Engineer: The target is the RRM domain of human U1 small nuclear ribonucleoprotein A: HTIYINNLNEKIKKDELKKSLYAIFSQFGQILDILVSRSLKMRGQAFVIFKEVSSATNALRSMQGFPFYDKPMRIQYAKT

The starting design is a 65-residue minibinder: SELAELKDELKIYKNLEKQVKKGLKEAQAADGSESIKRMVKNFKKQLKYFKKQIKQLKKEIKKLQ

Modelled complex:
Amino acid sequence: HTIYINNLNEKIKKDELKKSLYAIFSQFGQILDILVSRSLKMRGQAFVIFKEVSSATNALRSMQGFPFYDKPMRIQYAKT
Amino acid sequence: SELAELKDELKIYKNLEKQVKKGLKEAQAADGSESIKRMVKNFKKQLKYFKKQIKQLKKEIKKLQ
Repeated sequence: HTIYINNLNEKIKKDELKKSLYAIFSQFGQILDILVSRSLKMRGQAFVIFKEVSSATNALRSMQGFPFYDKPMRIQYAKT
Repeated sequence: SELAELKDELKIYKNLEKQVKKGLKEAQAADGSESIKRMVKNFKKQLKYFKKQIKQLKKEIKKLQ
């Protein structure tokens, strides 16, 4: 149900980042939550939690390498 | 306010449209490998989606003004 995204622009404020990710990823289905941390170890990373597994699959395939604030997104399935 | 939230959302989608246009221009200038062709197709699809969202938001904002 969850995708992990890295290589995000670390200069973007948390609120703007969450809103932009929601705008991008809501097209693939219902989003339960978006987790963003600006900690030194977790900055430039996000998790998008979908209700449906198929939404996560479609999102990964469609948005891999998407040019997002001058950095291509790197998307993986999150590990359980 | 609802109007302020819609205007903020419009700015977000306009920024996303600009970013995908830039990525599309760069991908179209590259060699036509299958991976690049798939990327171009995906970016065109995303551009169409963002344009649709922008059009819808402009209509909603106009109703409130």

Analyst: Every structure and binding outcome here is a prediction, and nothing is measured.

Engineer: Is K11R+G23A+F50I an upgrade over the starting design, our template?

Analyst: No, it's predicted to be a sideways move, so the template stays. Binder R11 gains a salt bridge to target E16 but sits near the like-charged target K19. The new methyl at binder position 23 meets target P67, and position 50 shifts from target F66 to I24. Binder L16, Q19 and F43 lose some packing, which may offset the gains.

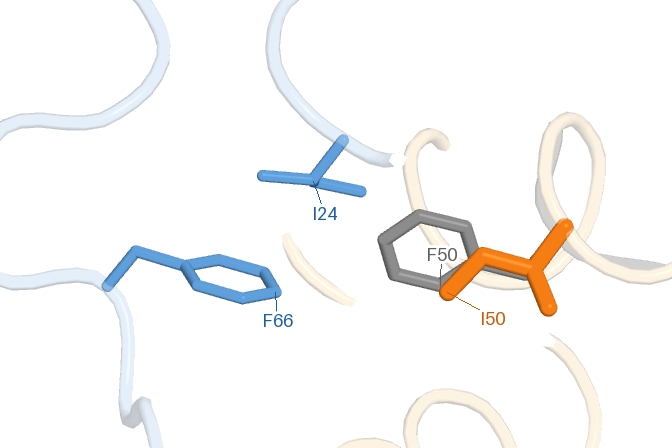
F50I beside target I24 and F66, with the old side chain gray, the new one orange and target residues blue. Dashes in these pictures mark polar contacts in a single prediction; the discussion ignores those that don't recur across predictions.

Engineer: Would K11R+F43I make the binder better?

Analyst: Probably, yes. The predicted gain is slight, and this becomes the template. Binder R11 again pairs with target E16, where lysine had no steady partner. Binder I43 keeps target P67 but gives up F66, which binder Q46 now reaches, and binder N42 gains a hydrogen bond to the backbone of target S62. Either replacement could be responsible.

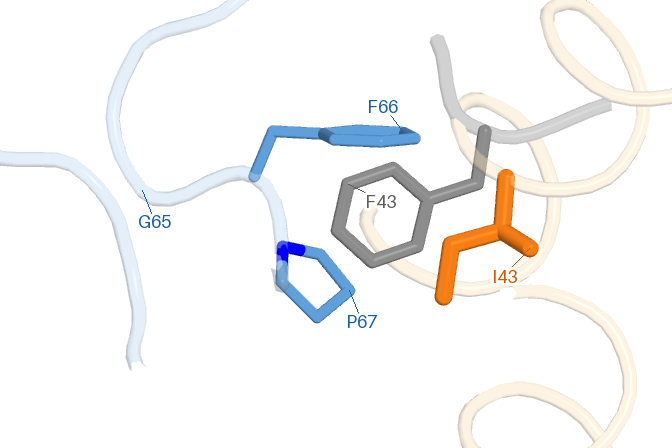
F43I with target G65, F66 and P67.

Engineer: Should F50I on its own be considered a downgrade from that template?

Analyst: No, it's modelled as essentially a lateral move, and isn't kept. Either side chain at binder position 50 rests against target I24, suggesting that this hydrophobic contact needs no aromatic ring. Binder Y49 picks up target I24 while binder L16 loses it.

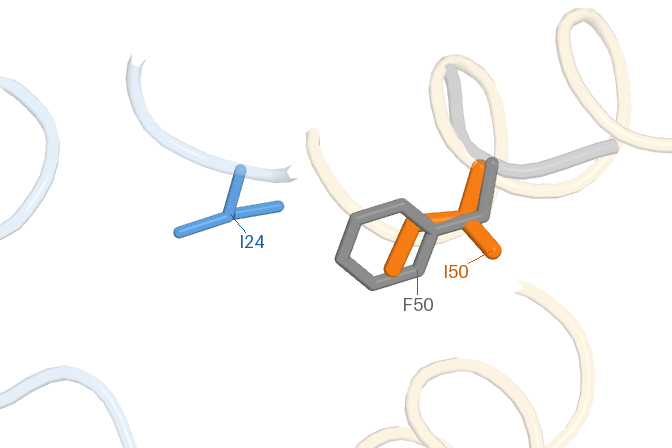
F50I next to target I24.

Engineer: If the template acquires Q19K+Q46M, which way does binding move?

Analyst: Sharply downward, by prediction. In the template, Q19 on the first helix hydrogen-bonds to the backbone of target Y69, while Q46 on the second bonds to target Q27 and lies against M63 and F66. The variant has no reliable placement on the target. Losing those glutamine amides may be the cause, but this round can't separate them.

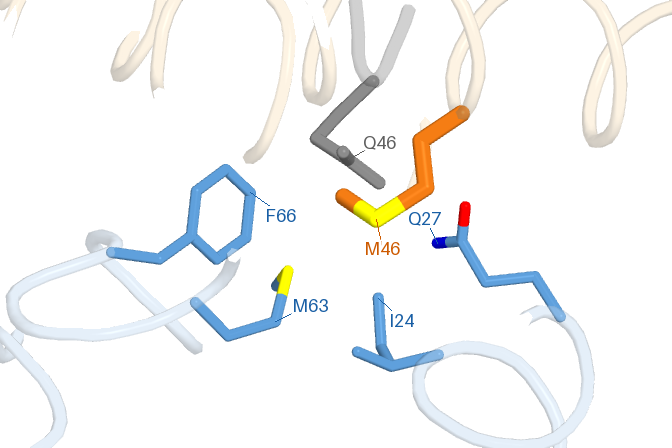
Q46M among target I24, Q27, M63 and F66.

Engineer: Does the L16F variant lose affinity for the target?

Analyst: Yes, a great deal of predicted affinity is lost. Binder L16 fits against target I24 and F68, and phenylalanine reaches S20 and Y69 as well. However, binder N15 loses its hydrogen bond to target Y69, and binder Q19 stops leaning on that residue. The larger ring seems to touch more at its neighbours' expense.

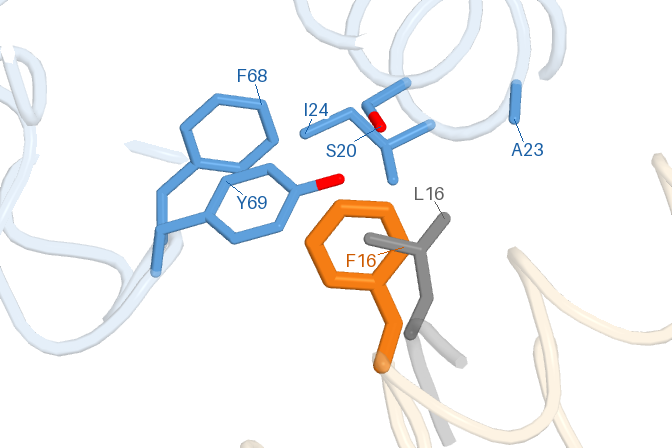
L16F with target S20, A23, I24, F68 and Y69.

Engineer: Is Q46Y an upgrade over the template?

Analyst: No, it's a large predicted downgrade, with no dependable binding arrangement. This round isolates binder position 46. Glutamine offers a polar tip to target Q27 and a slim stem to lie near M63 and F66, and a bulky, rigid ring probably can't do both jobs.

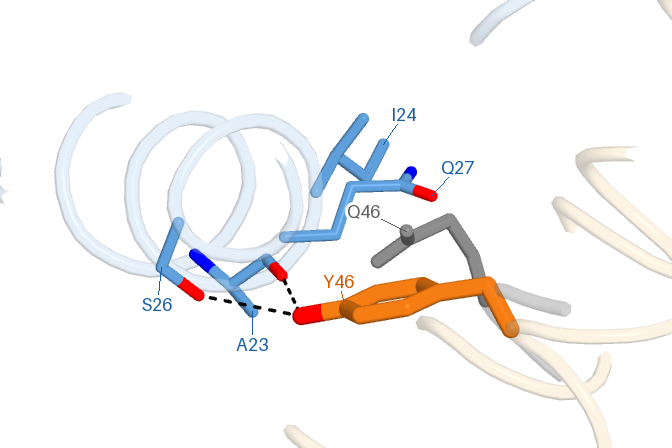
Q46Y with target A23, I24, S26 and Q27, the old binder laid onto the new pose.

Engineer: Would I12Y+L16M make the binder better?

Analyst: Probably not; it looks far worse in the prediction. The template's I12 lies along target K19, and its L16 meets target I24 and F68. The variant's placement is too uncertain to read new contacts. Both replacements reshape the binding face of the first helix, so either could spoil the fit.

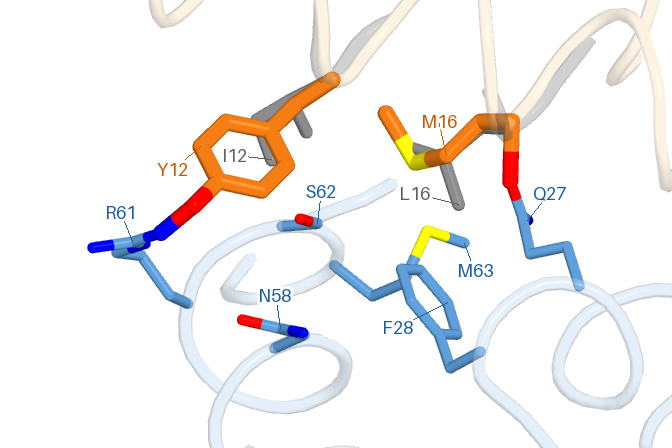
L16M and I12Y with target Q27, F28, N58, R61, S62 and M63, the old binder overlaid on the new pose.

Engineer: Should we regard G23A+F50I+K63A as a downgrade?

Analyst: No, it's a predicted upgrade, and becomes the template. Binder A23 touches target P67, where glycine had no steady contact. Binder I50 stays on target I24, binder K22 regains a salt bridge to target D70, and binder position 63 has no steady partner either way.

F50I alone was flat, so the gain appears to need another of these replacements. G23A is plausible, since alanine adds packing and favors a helix. It isn't isolated, though, and it came with no net gain in the first round, when binder F43 was still present.

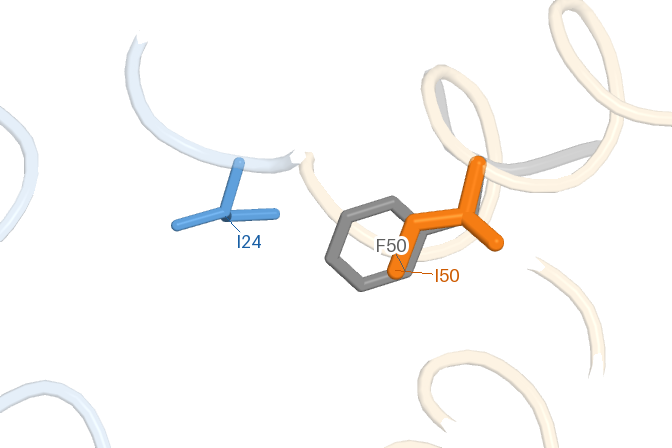
F50I alongside target I24.

Engineer: Suppose the template takes on Q19T. Where does binding go?

Analyst: Downward, the prediction says. Binder T19 still touches target Y69 but loses glutamine's hydrogen bond to its backbone, probably because threonine is too short. New contacts from binder L16 to target S20 and Y69 don't make up for it.

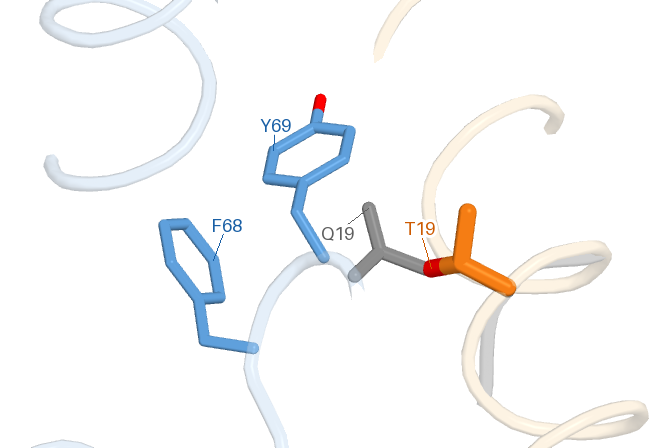
Q19T near target F68 and Y69.

Engineer: Does Q19A+I43Y+Y49I lose affinity?

Analyst: Yes, computed affinity falls steeply, and the binder sits differently. Its position 19 loses target Y69, and its position 43 moves from target P67 to a hydrogen bond with S20. Binder Y49 had hydrogen bonds to target S26 and the backbone of target A23, whereas I49, lacking a hydroxyl, lands on target P67. With the whole pose changed, no single replacement can be blamed.

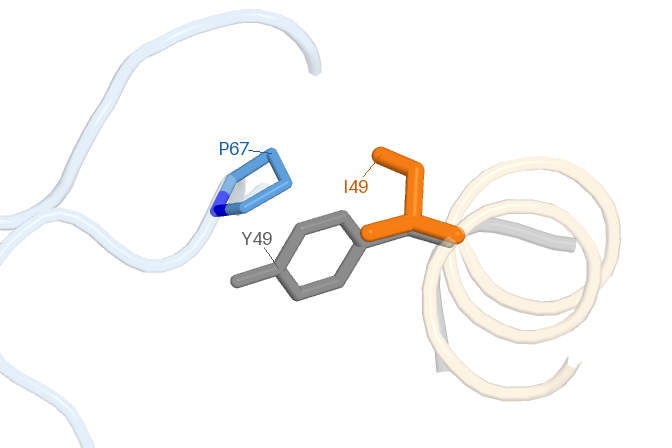
Y49I with target P67, the old binder superimposed on the new pose.

Engineer: I only have budget for variants that improve binding. Does R11Y+Y13V qualify?

Analyst: It doesn't; predicted binding goes down. Binder Y11 has no charge to sustain the salt bridge with target E16. Binder Y13 covered target A23 and hydrogen-bonded to its backbone, while valine only grazes it. Binder Q19 and Y49 also lose their bonds to the target backbone, so the disturbance seems to spread.

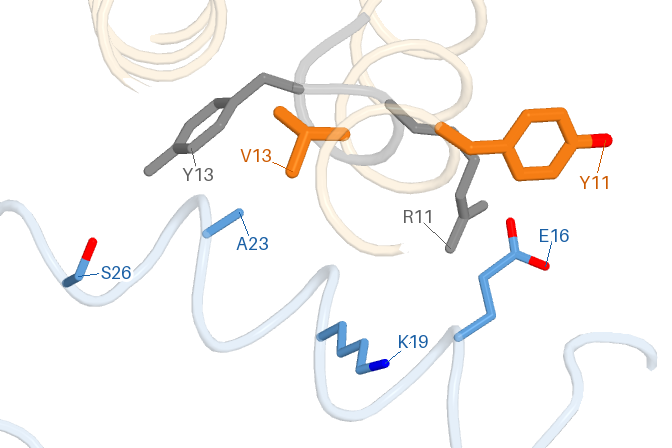
Y13V and R11Y with target E16, K19, A23 and S26.

Engineer: Is I12Y alone an upgrade?

Analyst: No, it's a severe predicted downgrade, without a trustworthy pose. Binder I12 rests on target K19, whose long hydrocarbon stem suits an aliphatic partner. Tyrosine may be too large there, and it does harm even without the L16M that accompanied it earlier.

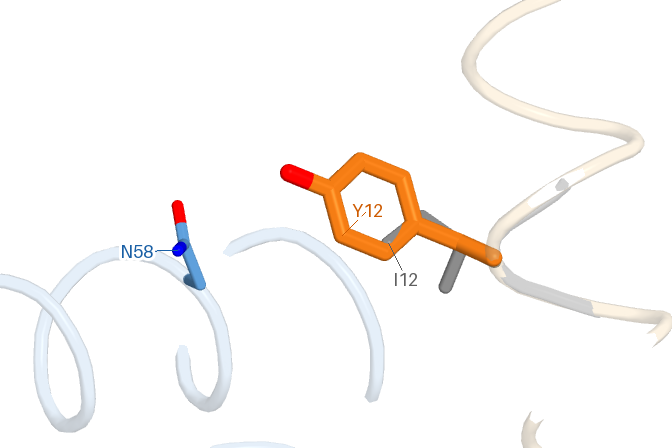
I12Y with target N58, the old binder laid over the new pose.

Engineer: Would Y13I improve the binder?

Analyst: Probably not; it's modelled as far worse, and no clear complex emerges. Isoleucine is hydrophobic but can't supply tyrosine's hydrogen bond to the backbone of target A23. Together with the valine variant, this suggests that binder position 13 needs tyrosine's reach, its hydroxyl, or both.

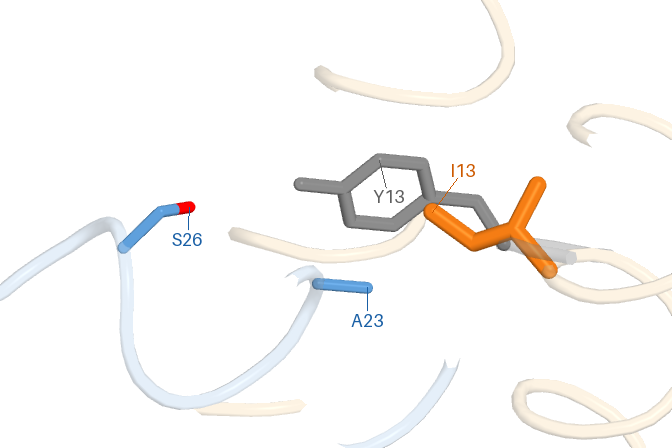
Y13I beside target A23 and S26.

Engineer: Should M39K count as a downgrade from the template?

Analyst: No, it's a slight predicted upgrade, and is carried forward. Neither side chain at binder position 39 holds a steady target contact. Binder E26 is no longer close to the like-charged target D70, which may help, but binder I43 and Y49 lose some packing. The contacts don't clearly explain the gain.

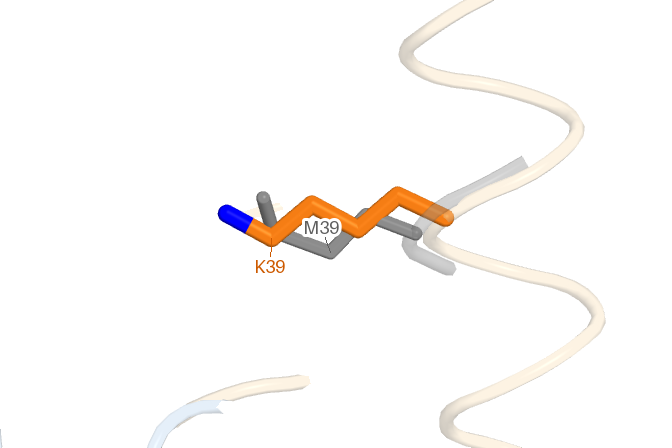
M39K, with no target residue close enough to be drawn.

Engineer: If the template acquires R11N+L16Q+I43T, which direction does binding move?

Analyst: Far downward, according to the prediction, with no settled placement. The template's R11 pairs with target E16, its L16 sits against target F68, and its I43 only brushes target F66 and P67. Removing the charge and putting polar groups by hydrophobic surfaces could both hurt, in unknown shares.

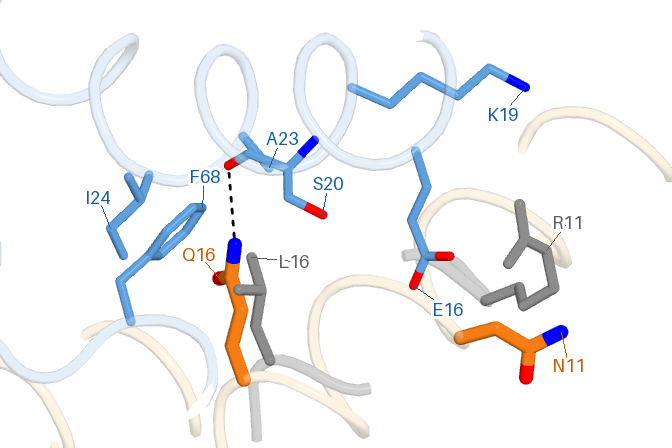
L16Q and R11N with target E16, K19, S20, A23, I24 and F68.

Engineer: Does Q19R+Q46Y give up affinity?

Analyst: Yes, the expected loss is large, and the pose is unreliable. The binder glutamines that bond to target Y69 and Q27 are both gone. Q46Y alone was very damaging on an earlier template, so this round says little about arginine at binder position 19.

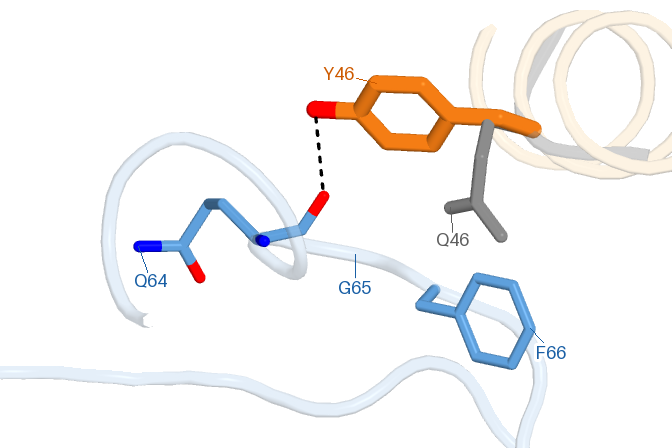
Q46Y with target Q64, G65 and F66, the old binder placed onto the new pose.

Engineer: Does A23M+Y49M earn a place in a budget reserved for improvements?

Analyst: It doesn't; predicted binding drops heavily, and the binder finds no convincing position. Methionine may crowd target P67 where binder A23 fits. At binder position 49, it can't reproduce tyrosine's hydrogen bonds to target S26 and the backbone of target A23. Either change could account for the result.

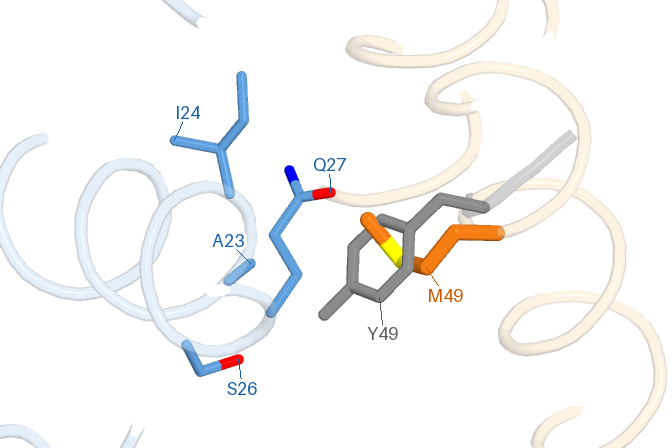
Y49M among target A23, I24, S26 and Q27.

Engineer: Is R11N+K22Y an upgrade over the template?

Analyst: No, it's a large predicted downgrade. Binder N11 loses the salt bridge to target E16, and binder Y22 merely skims target D70, with which lysine paired. The bridge from binder D8 to target K19 goes too. Some packing appears elsewhere, but apparently too little to replace the charge pairs along the first helix.

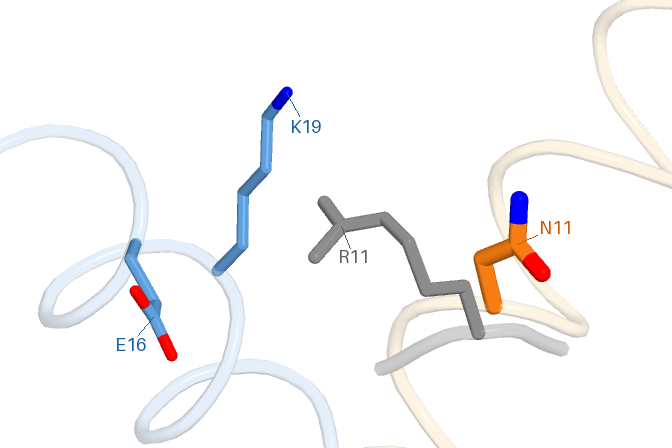
R11N near target E16 and K19.

Engineer: Which design comes out best overall?

Analyst: The template carrying K11R+G23A+M39K+F43I+F50I+K63A, which has a confidently modelled interface and is predicted to bind far better than the start.

Its sequence is: SELAELKDELRIYKNLEKQVKKALKEAQAADGSESIKRKVKNIKKQLKYIKKQIKQLKKEIKALQ

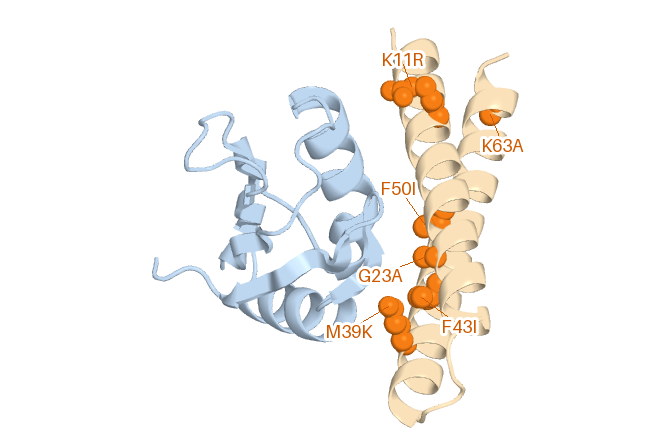
The whole final complex, with the target pale blue, the binder pale orange and side chains that differ from the start as orange spheres.

Engineer: What does this target want from a binder?

Analyst: The predictions favor modestly sized aliphatic side chains against its hydrophobic patch: binder L16 on target F68, V20 on F66, A23 on P67 and I50 on I24, although phenylalanine does about as well at position 50. Binder I12 plays a similar part along target K19.

Around that patch, they favor side chains with the reach to make hydrogen bonds. Binder Y13 and Y49 bond to the backbone of target A23, binder Q19 to the backbone of target Y69, and binder Q46 to target Q27. Binder N15 and N42 add bonds to target Y69 and S62. Complementary charges complete the interface, with binder D8, R11 and K22 facing target K19, E16 and D70 respectively.

The clearest things to avoid, each seen with a single replacement, are aromatic rings at binder positions 12, 16 and 46, and shorter side chains that can't keep the hydrogen bonds at 13 and 19. Removing binder Y49 or the salt bridges also looks costly, though that evidence comes from combined replacements. The predictions favor preserving these polar contacts over adding bulk to touch more of the target.